Nanobody design against a PTS sugar transporter subunit IIB

The target is PTS sugar transporter subunit IIB from Oscillospiraceae.

Target sequence: MDITSKKFNILACCAAGNGCCQLVSLKVKRVFTKLGLKCNVEANTVSVGKAIGQKYDVVYCSVSLEPQFADAKRKGAHVIPLKNIMSEAEIEEKTRAYLDELSKA

Starting nanobody binder, numbered sequentially along the chain: QVKLEESGGGLVQAGRSLRLSCAASEHLDSLASMGWFRQAPGKERESVAVILLKIGIKSYADSVKGRFTISRDNAKKTLYLQMNSLKPEDTAVYYCAARSYSNLYEYSWGQGTQVTVSS

Co-folded model of the target and the binder:
Amino acid sequence: MDITSKKFNILACCAAGNGCCQLVSLKVKRVFTKLGLKCNVEANTVSVGKAIGQKYDVVYCSVSLEPQFADAKRKGAHVIPLKNIMSEAEIEEKTRAYLDELSKA
Amino acid sequence: QVKLEESGGGLVQAGRSLRLSCAASEHLDSLASMGWFRQAPGKERESVAVILLKIGIKSYADSVKGRFTISRDNAKKTLYLQMNSLKPEDTAVYYCAARSYSNLYEYSWGQGTQVTVSS
């Protein structure tokens, strides 16, 4: 897939849509910008991600919440679980892996 | 505004190879992406090859996959296009392009270099 011109639609999910979601969404946006990629990042609840996560290019969540995305994954959602949702370094590492796999598809 | 200067174009026989160079006015790590585009007479400019400079991910037009390779030399501030197994259909003006982090939606363009492939 040619990702070099794509604008990514991204969901950052937290348990309760609190300030942590907004911080995660800002870190994700910084990572995509740093990698030279266009994106739009929405912060929202796990309930939204479960229902419509497949409508996004990628969903970020904590590893503890990943099991709740089983249905969304069957519908085609791509979910990136994070051990530490506040770690920009982990977000970048896993984003690079996702992008590498996507570019080969 | 980054300045880009292409070189290495010329007349070449079909089946042969050519390498294009693009010198940038700034270090490549300060740029988000670079690429090569081409425009044949009477046609729209099309993407040939693009690289995301931070992570090294590359894309190629289907018509050039397996024949062309985009690469770079950071020390020389230079982007390359290695063009193997050239065909008459590759005849075009080739443009170097770059995007800065300040505007990921628009390219800055070089002046272009003519590549002509004879049968």

All structures and binding outcomes here are computer predictions, not laboratory measurements.

1. The binder's Leu52, in CDR2, rests against the target's Thr4 and Leu37. Would the binder bind better or worse after L52S? Far worse, according to the prediction, so the starting design stays. No reliable binding pose emerges. Serine is small and polar, and probably cannot supply the nonpolar surface that leucine offers these neighbours.

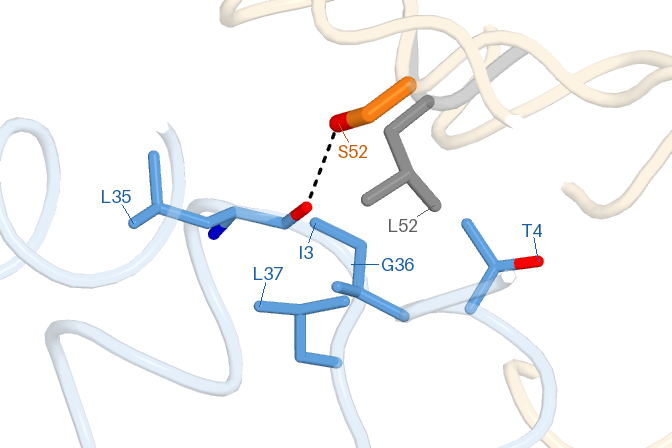
L52S near the target's Thr4 and Leu37, with the old side chain in gray, the new one in orange and target residues in blue. Here and below, any dashes link polar atoms that lie close in one sampled model; a bond that most other predictions lack is treated as absent in the text.

2. The binder's Ile55 in CDR2 touches the target's Arg96. In CDR3, Tyr101 lies against the target's Lys34 and hydrogen-bonds to its backbone, while Leu104 touches the target's Gly36. Is it true that I55A/Y101R/L104V binds about as well as the starting design? No, predicted binding is much weaker, and the replacements are dropped. The complex has no dependable arrangement. Shrinking two nonpolar side chains and putting a positive charge near Lys34 could each hurt, but their effects cannot be separated.

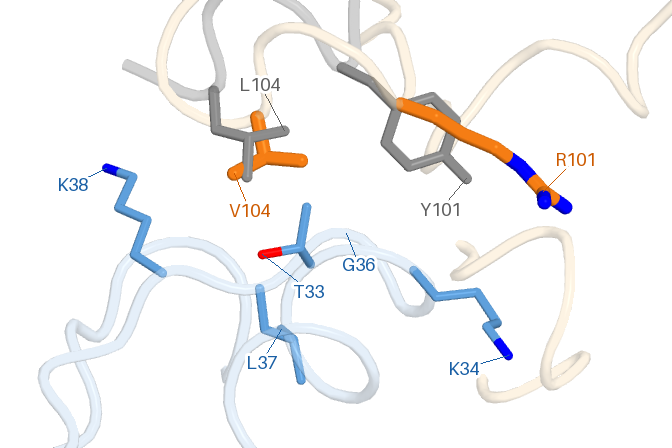
Y101R and L104V with the target's Thr33, Lys34, Gly36 and Lys38.

3. The binder's Tyr105, in CDR3, leans on the target's Lys38. Does Y105K compromise recognition of the target? Yes, predicted recognition declines, and tyrosine stays. The model cannot place this binder with confidence. Repulsion between the new lysine and Lys38 is a plausible cause.

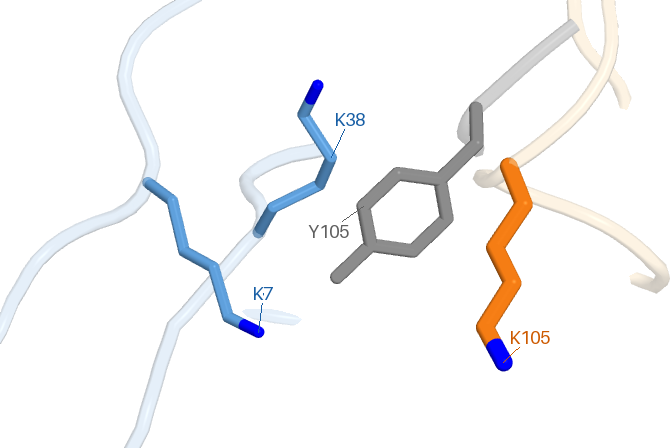
Y105K with the target's Lys7 and Lys38.

4. Will I55K, which replaces the binder's isoleucine against the target's Arg96, let it engage more strongly? No, it is expected to engage far less strongly, and the starting design remains the best design so far. No trustworthy pose is found. Isoleucine can lie along the hydrocarbon part of arginine, whereas lysine would probably be repelled by its charged tip.

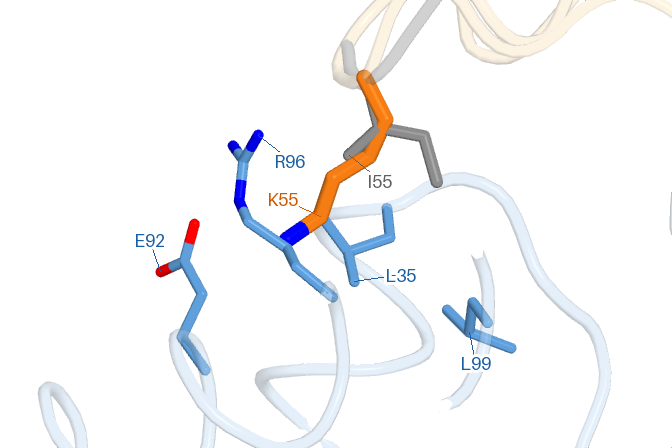
I55K laid onto the earlier design's pose, with the target's Leu35, Glu92, Arg96 and Leu99.

5. The binder's Tyr101 both touches the target's Lys34 and hydrogen-bonds to its backbone. Does Y101H improve binding? Yes, predicted binding goes up, making this the best design so far. Histidine preserves both interactions, and the binder's Leu104 now reaches the target's Lys38. The smaller ring may let the loop settle differently, though such similar contacts do not clearly explain the gain.

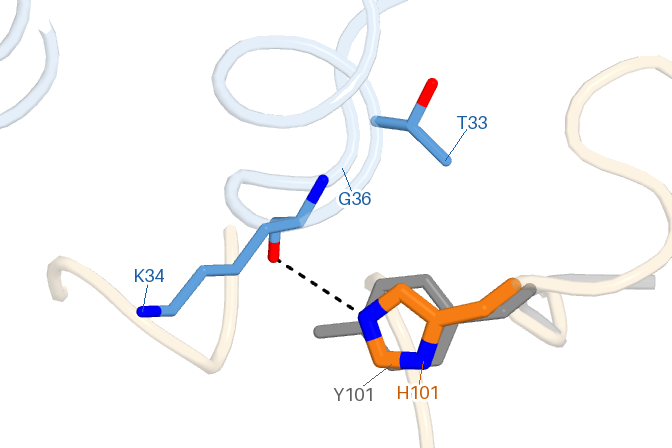
Y101H with the target's Thr33, Lys34 and Gly36.

6. The binder's Ser59, in CDR2, sits against the target's Asp2 and Thr4 and hydrogen-bonds to both. How does S59V affect recognition? It suffers greatly in the prediction, so the Y101H design is kept. Valine touches the same residues but has no hydroxyl to bond with them. The binder's Arg99 and His101 also lose their hydrogen bonds to the target's backbone, and its Lys54 leaves the target's Leu35. Serine's bonds may therefore help align the wider interface.

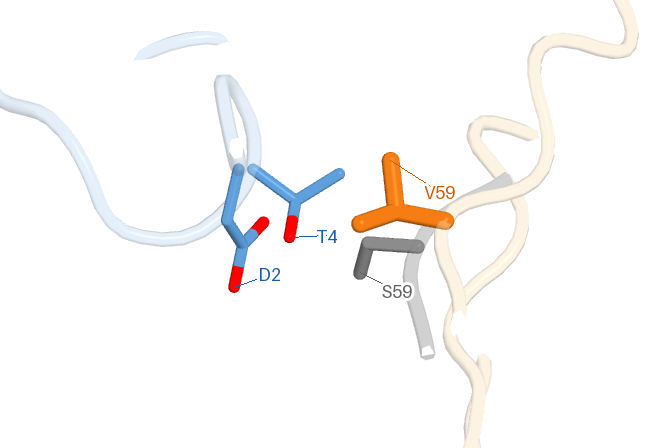
S59V with the target's Asp2 and Thr4.

7. In the best design so far, the binder's Lys54 touches the target's Lys34 and Leu35, Ile55 touches Leu35 and Arg96, and His101 contacts Lys34 and bonds to its backbone. Would binding be better or worse after K54I/I55L/H101Y? Better, the model predicts, and all three replacements are carried forward. Ile54 only grazes the target's Lys34, Leu35 and Arg96, while Leu55 and the restored Tyr101 keep their predecessors' contacts. Elsewhere, the binder gains contact with the target's Ile3 and Lys7, but its Ile57 leaves Leu99, Leu104 leaves Lys38, and Arg99 loses its bond to the Thr4 backbone. Removing a positive charge near Lys34 and Arg96 may help, but no single replacement can take the credit.

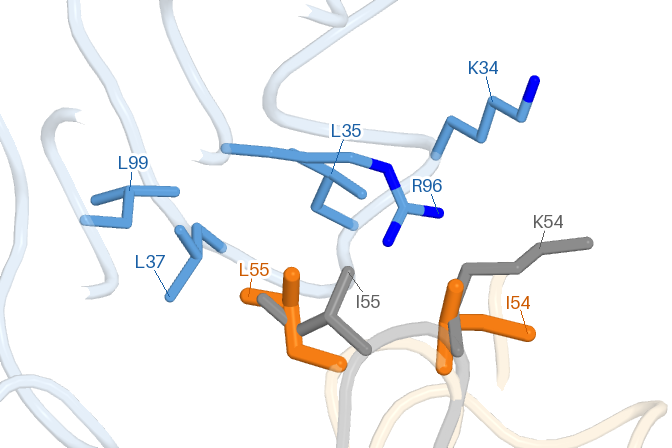
K54I and I55L with the target's Lys34, Leu35, Arg96 and Leu99.

8. The binder's Asn103, in CDR3, has no lasting contact with the target. Is it true that N103D and the best design so far bind about equally? Yes, their predicted binding is similar, and asparagine is retained. Aspartate finds no steady partner either, although the binder's Tyr101 picks up the target's Thr33. The added charge is probably too far from the target to matter.

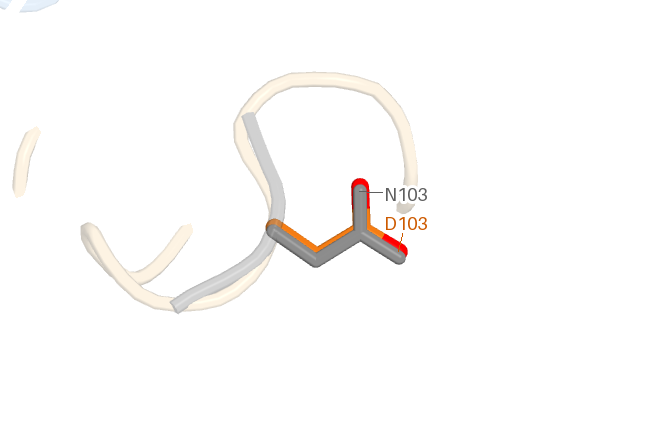
N103D, with no target residue close enough to be drawn.

9. The binder's Leu104 now rests on the target's Thr33. Does L104F compromise recognition? No, predicted recognition improves, and this becomes the best design so far. Phenylalanine spreads across the target's Thr33, Gly36, Leu37 and Lys38. The binder's Arg99 also gains contact with Lys38 and its Tyr101 with Thr33, while Leu52 leaves the target's Ile3 and Tyr105 leaves Lys7. A broad, flat ring seems well suited to this turn at the end of a helix, where glycine leaves the backbone exposed.

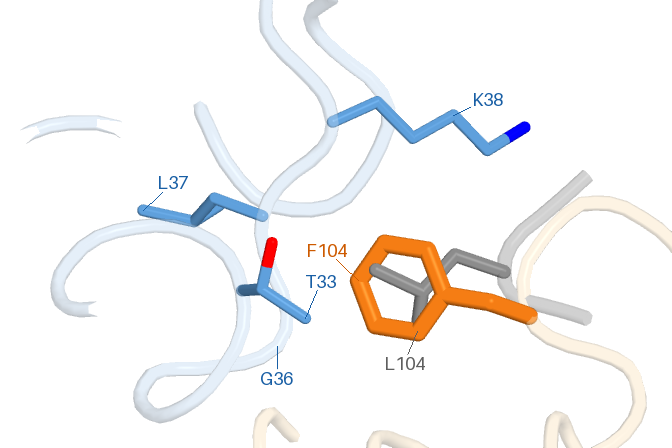
L104F with the target's Thr33, Gly36, Leu37 and Lys38.

10. The binder's Leu55 nestles against the target's Leu35 and Arg96. Will L55R let it engage more strongly? No, the computed interaction is far weaker, so leucine stays. The binder has no convincing pose. As with lysine here, a positive charge probably suits neither the nonpolar Leu35 nor the like-charged Arg96.

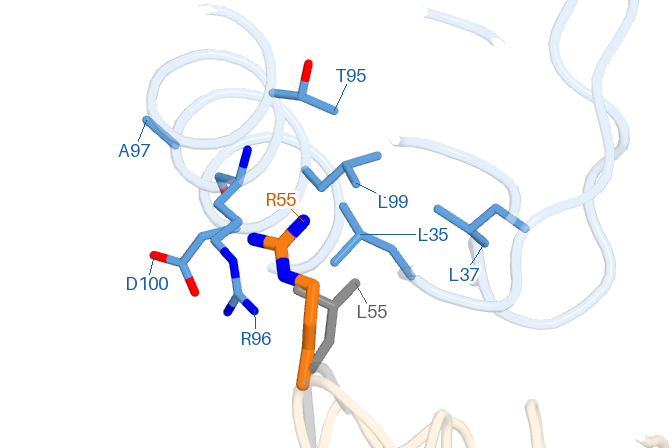
L55R laid onto the earlier design's pose, with the target's Leu35, Arg96, Leu99 and Asp100.

11. The binder's Ile57, in CDR2, touches the target's Ile3 and Ser103. Its Asn103 has no steady partner, and Phe104 covers the target's Thr33 and Gly36 through Lys38. Does I57V/N103D/F104D improve binding? No, predicted binding falls sharply, and the set is discarded. Val57 reaches only Ile3, and neither aspartate holds a contact. The binder's Leu52 regains Ile3, but Tyr101 loses its bond to the Lys34 backbone. Since N103D alone changed little, suspicion falls on the lost ring, the shortened Ile57, or both.

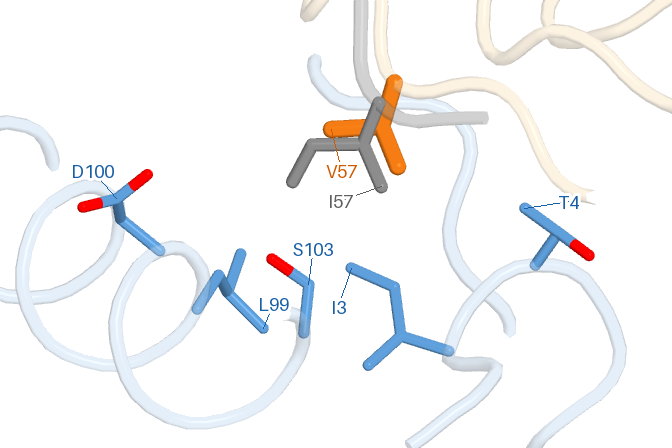
I57V with the target's Ile3, Thr4, Leu99 and Ser103.

12. What does L52N, replacing the binder's leucine against the target's Thr4 and Leu37, do to recognition? Predicted recognition suffers, so Leu52 is kept. Asparagine still touches Thr4 and hydrogen-bonds to the backbone of the target's Leu35, but gives up Leu37. The binder gains other contacts at the target's Thr33, Leu35 and Gly36, while its Ser59 and Tyr101 no longer press on Thr4 and Lys34, respectively. New hydrogen bonds apparently do not make up for the lost nonpolar fit.

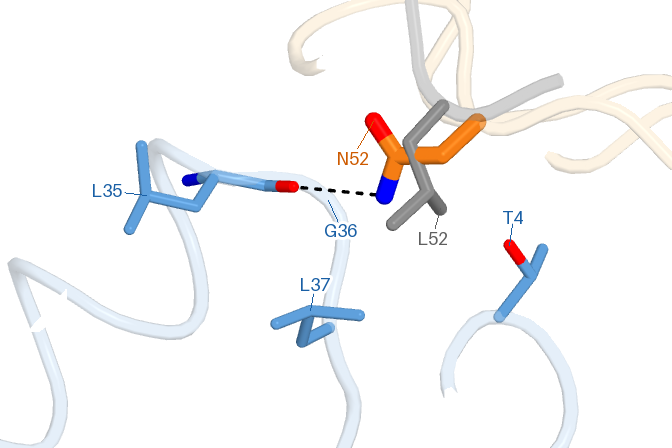
L52N with the target's Thr4, Leu35, Gly36 and Leu37.

13. Would the binder bind better or worse after L52R, which changes that same leucine beside the target's Thr4 and Leu37? Much worse, it is predicted, and leucine again stays. No reliable pose results. Arginine is probably too long and too costly to bury here. The failures of small, medium and large polar side chains together suggest a need for nonpolar character.

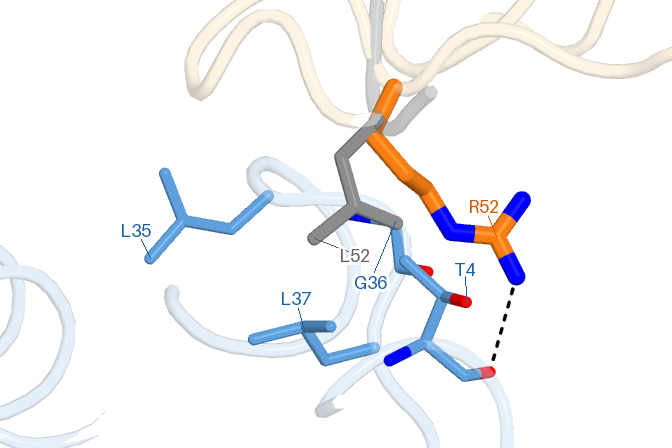
L52R with the target's Thr4, Leu35, Gly36 and Leu37.

14. The binder's Leu55 contacts the target's Leu35 and Arg96. Is it true that L55F binds about as well as the best design so far? Yes, the predictions are about equal, and Leu55 is retained. Phenylalanine keeps those contacts and extends to the target's Leu99 and Asp100, while the binder's Ile54 settles against Lys34. There seems to be room for a larger nonpolar group, though the added contact brings no clear benefit.

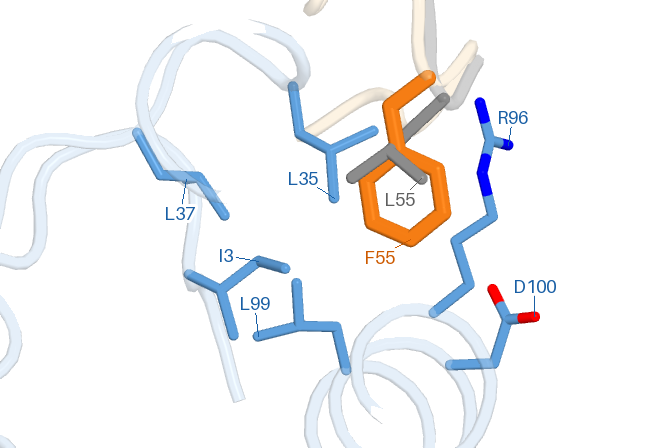
L55F with the target's Leu35, Arg96, Leu99 and Asp100.

15. The binder's Ser59 hydrogen-bonds to the target's Asp2 and Thr4. Does S59F compromise recognition? Yes, the model predicts poorer recognition, so serine remains. Phenylalanine touches only Asp2 and forms neither bond, although the binder's Ile57 gains contact with the target's Leu99. As with valine, the missing hydroxyl is the likely problem.

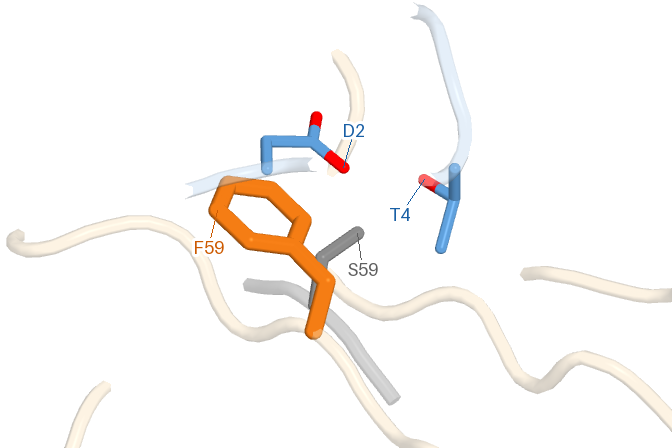
S59F with the target's Asp2 and Thr4.

16. The binder's Val50, in CDR2, touches the target's Thr4. Will V50Q let it engage more strongly? No, predicted engagement is about as strong, and valine is kept. Glutamine merely brushes the target's Thr4 and Ser5, suggesting that close contact at this position contributes little.

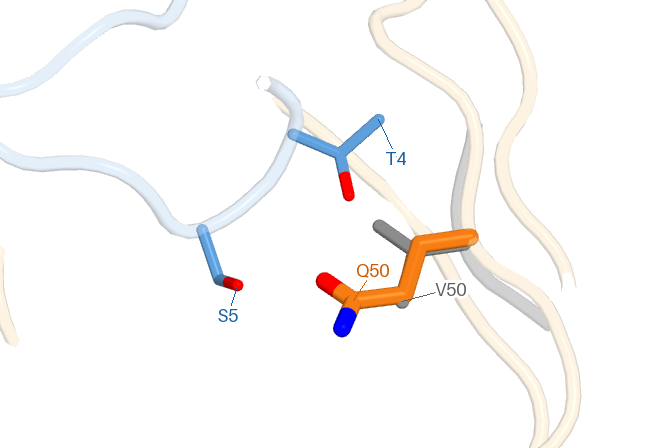
V50Q with the target's Thr4 and Ser5.

17. The binder's Ile57 lies against the target's Ile3 and Ser103. Does I57E improve binding? No, binding is predicted to be far worse, and isoleucine stays. The model finds no dependable pose. Glutamate would probably have to shed water beside the nonpolar Ile3 without a positive partner to compensate.

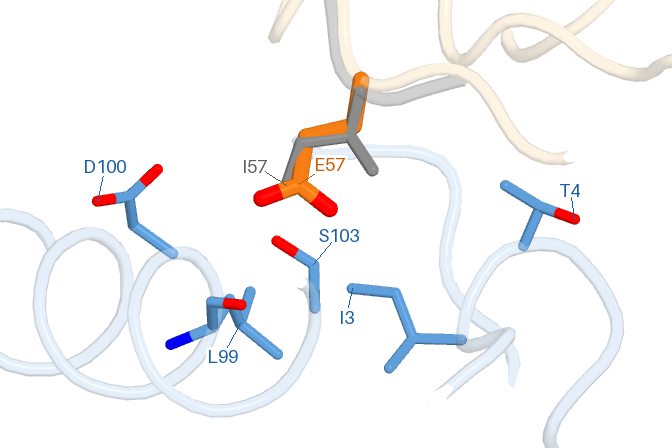
I57E laid onto the earlier design's pose, with the target's Ile3, Leu99, Asp100 and Ser103.

18. The binder's Tyr101 touches the target's Thr33 and Lys34 and bonds to the Lys34 backbone. What does Y101A do to recognition? Predicted recognition drops steeply, so tyrosine is retained. Alanine still touches Lys34 but loses Thr33 and the hydrogen bond. The binder's Leu52 and Ile54 gain contacts along the target's Lys34 to Gly36, while Val50 leaves Thr4, Ser59 no longer presses on Asp2, and Arg99 loses its bond to the Gly36 backbone. A ring that can hydrogen-bond, as tyrosine and histidine both do, probably steadies the pose.

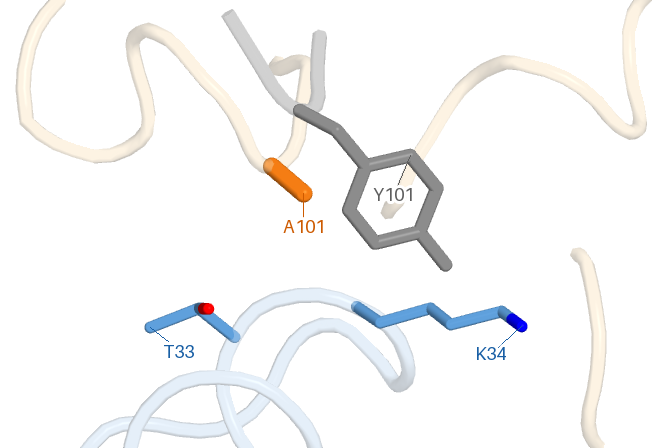
Y101A with the target's Thr33 and Lys34, the old binder laid onto the new pose.

19. The binder's Tyr105 rests on the target's Lys38. Would binding be better or worse after Y105D? Neither, it is predicted to be similar, and tyrosine stays. The new residue hydrogen-bonds to Lys38 through its own backbone. The ring thus seems dispensable, which fits the idea that lysine's positive charge caused the earlier loss at this position.

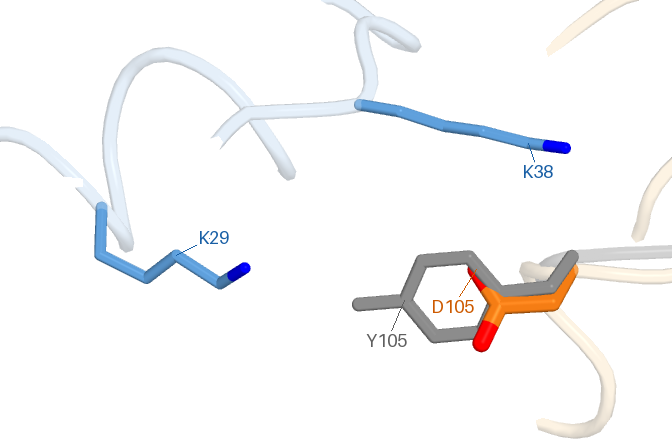
Y105D with the target's Lys29 and Lys38.

The best design overall is design 9, which differs from the start by K54I/I55L/L104F. It is predicted to bind far better than the starting nanobody, with a confidently modelled interface.

Its sequence: QVKLEESGGGLVQAGRSLRLSCAASEHLDSLASMGWFRQAPGKERESVAVILLILGIKSYADSVKGRFTISRDNAKKTLYLQMNSLKPEDTAVYYCAARSYSNFYEYSWGQGTQVTVSS

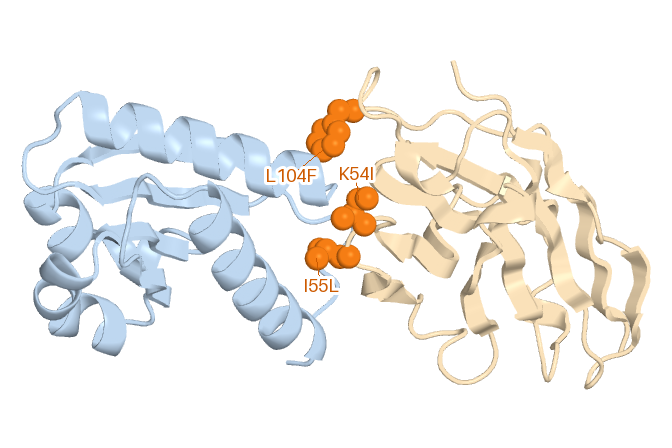
The whole final complex, with the target in pale blue, the binder in pale orange and the side chains that differ from the start as orange spheres.

Against this target, the predictions favor a largely nonpolar CDR2 anchored by hydrogen bonds. The binder does best with leucine at 52 against the target's Thr4 and Leu37, leucine or phenylalanine at 55 against Leu35 and Arg96, and isoleucine at 57 against Ile3 and Ser103. Its position 59 favors serine, bonding to the target's Asp2 and Thr4. Ile54 belongs to an improved set but is never tested alone.

In CDR3, the predictions favor rings: tyrosine or histidine at 101, bonding to the target's Lys34 backbone, and phenylalanine at 104, covering the turn around Gly36. The binder's Arg99 bonds to the Gly36 backbone and touches Lys38, but its importance is untested. Binder positions 50, 103 and 105 tolerate some change. The predictions argue against polar replacements at 52, positive charge at 55 or 105, negative charge at 57, losing the hydroxyl at 59, and trimming 101 to alanine.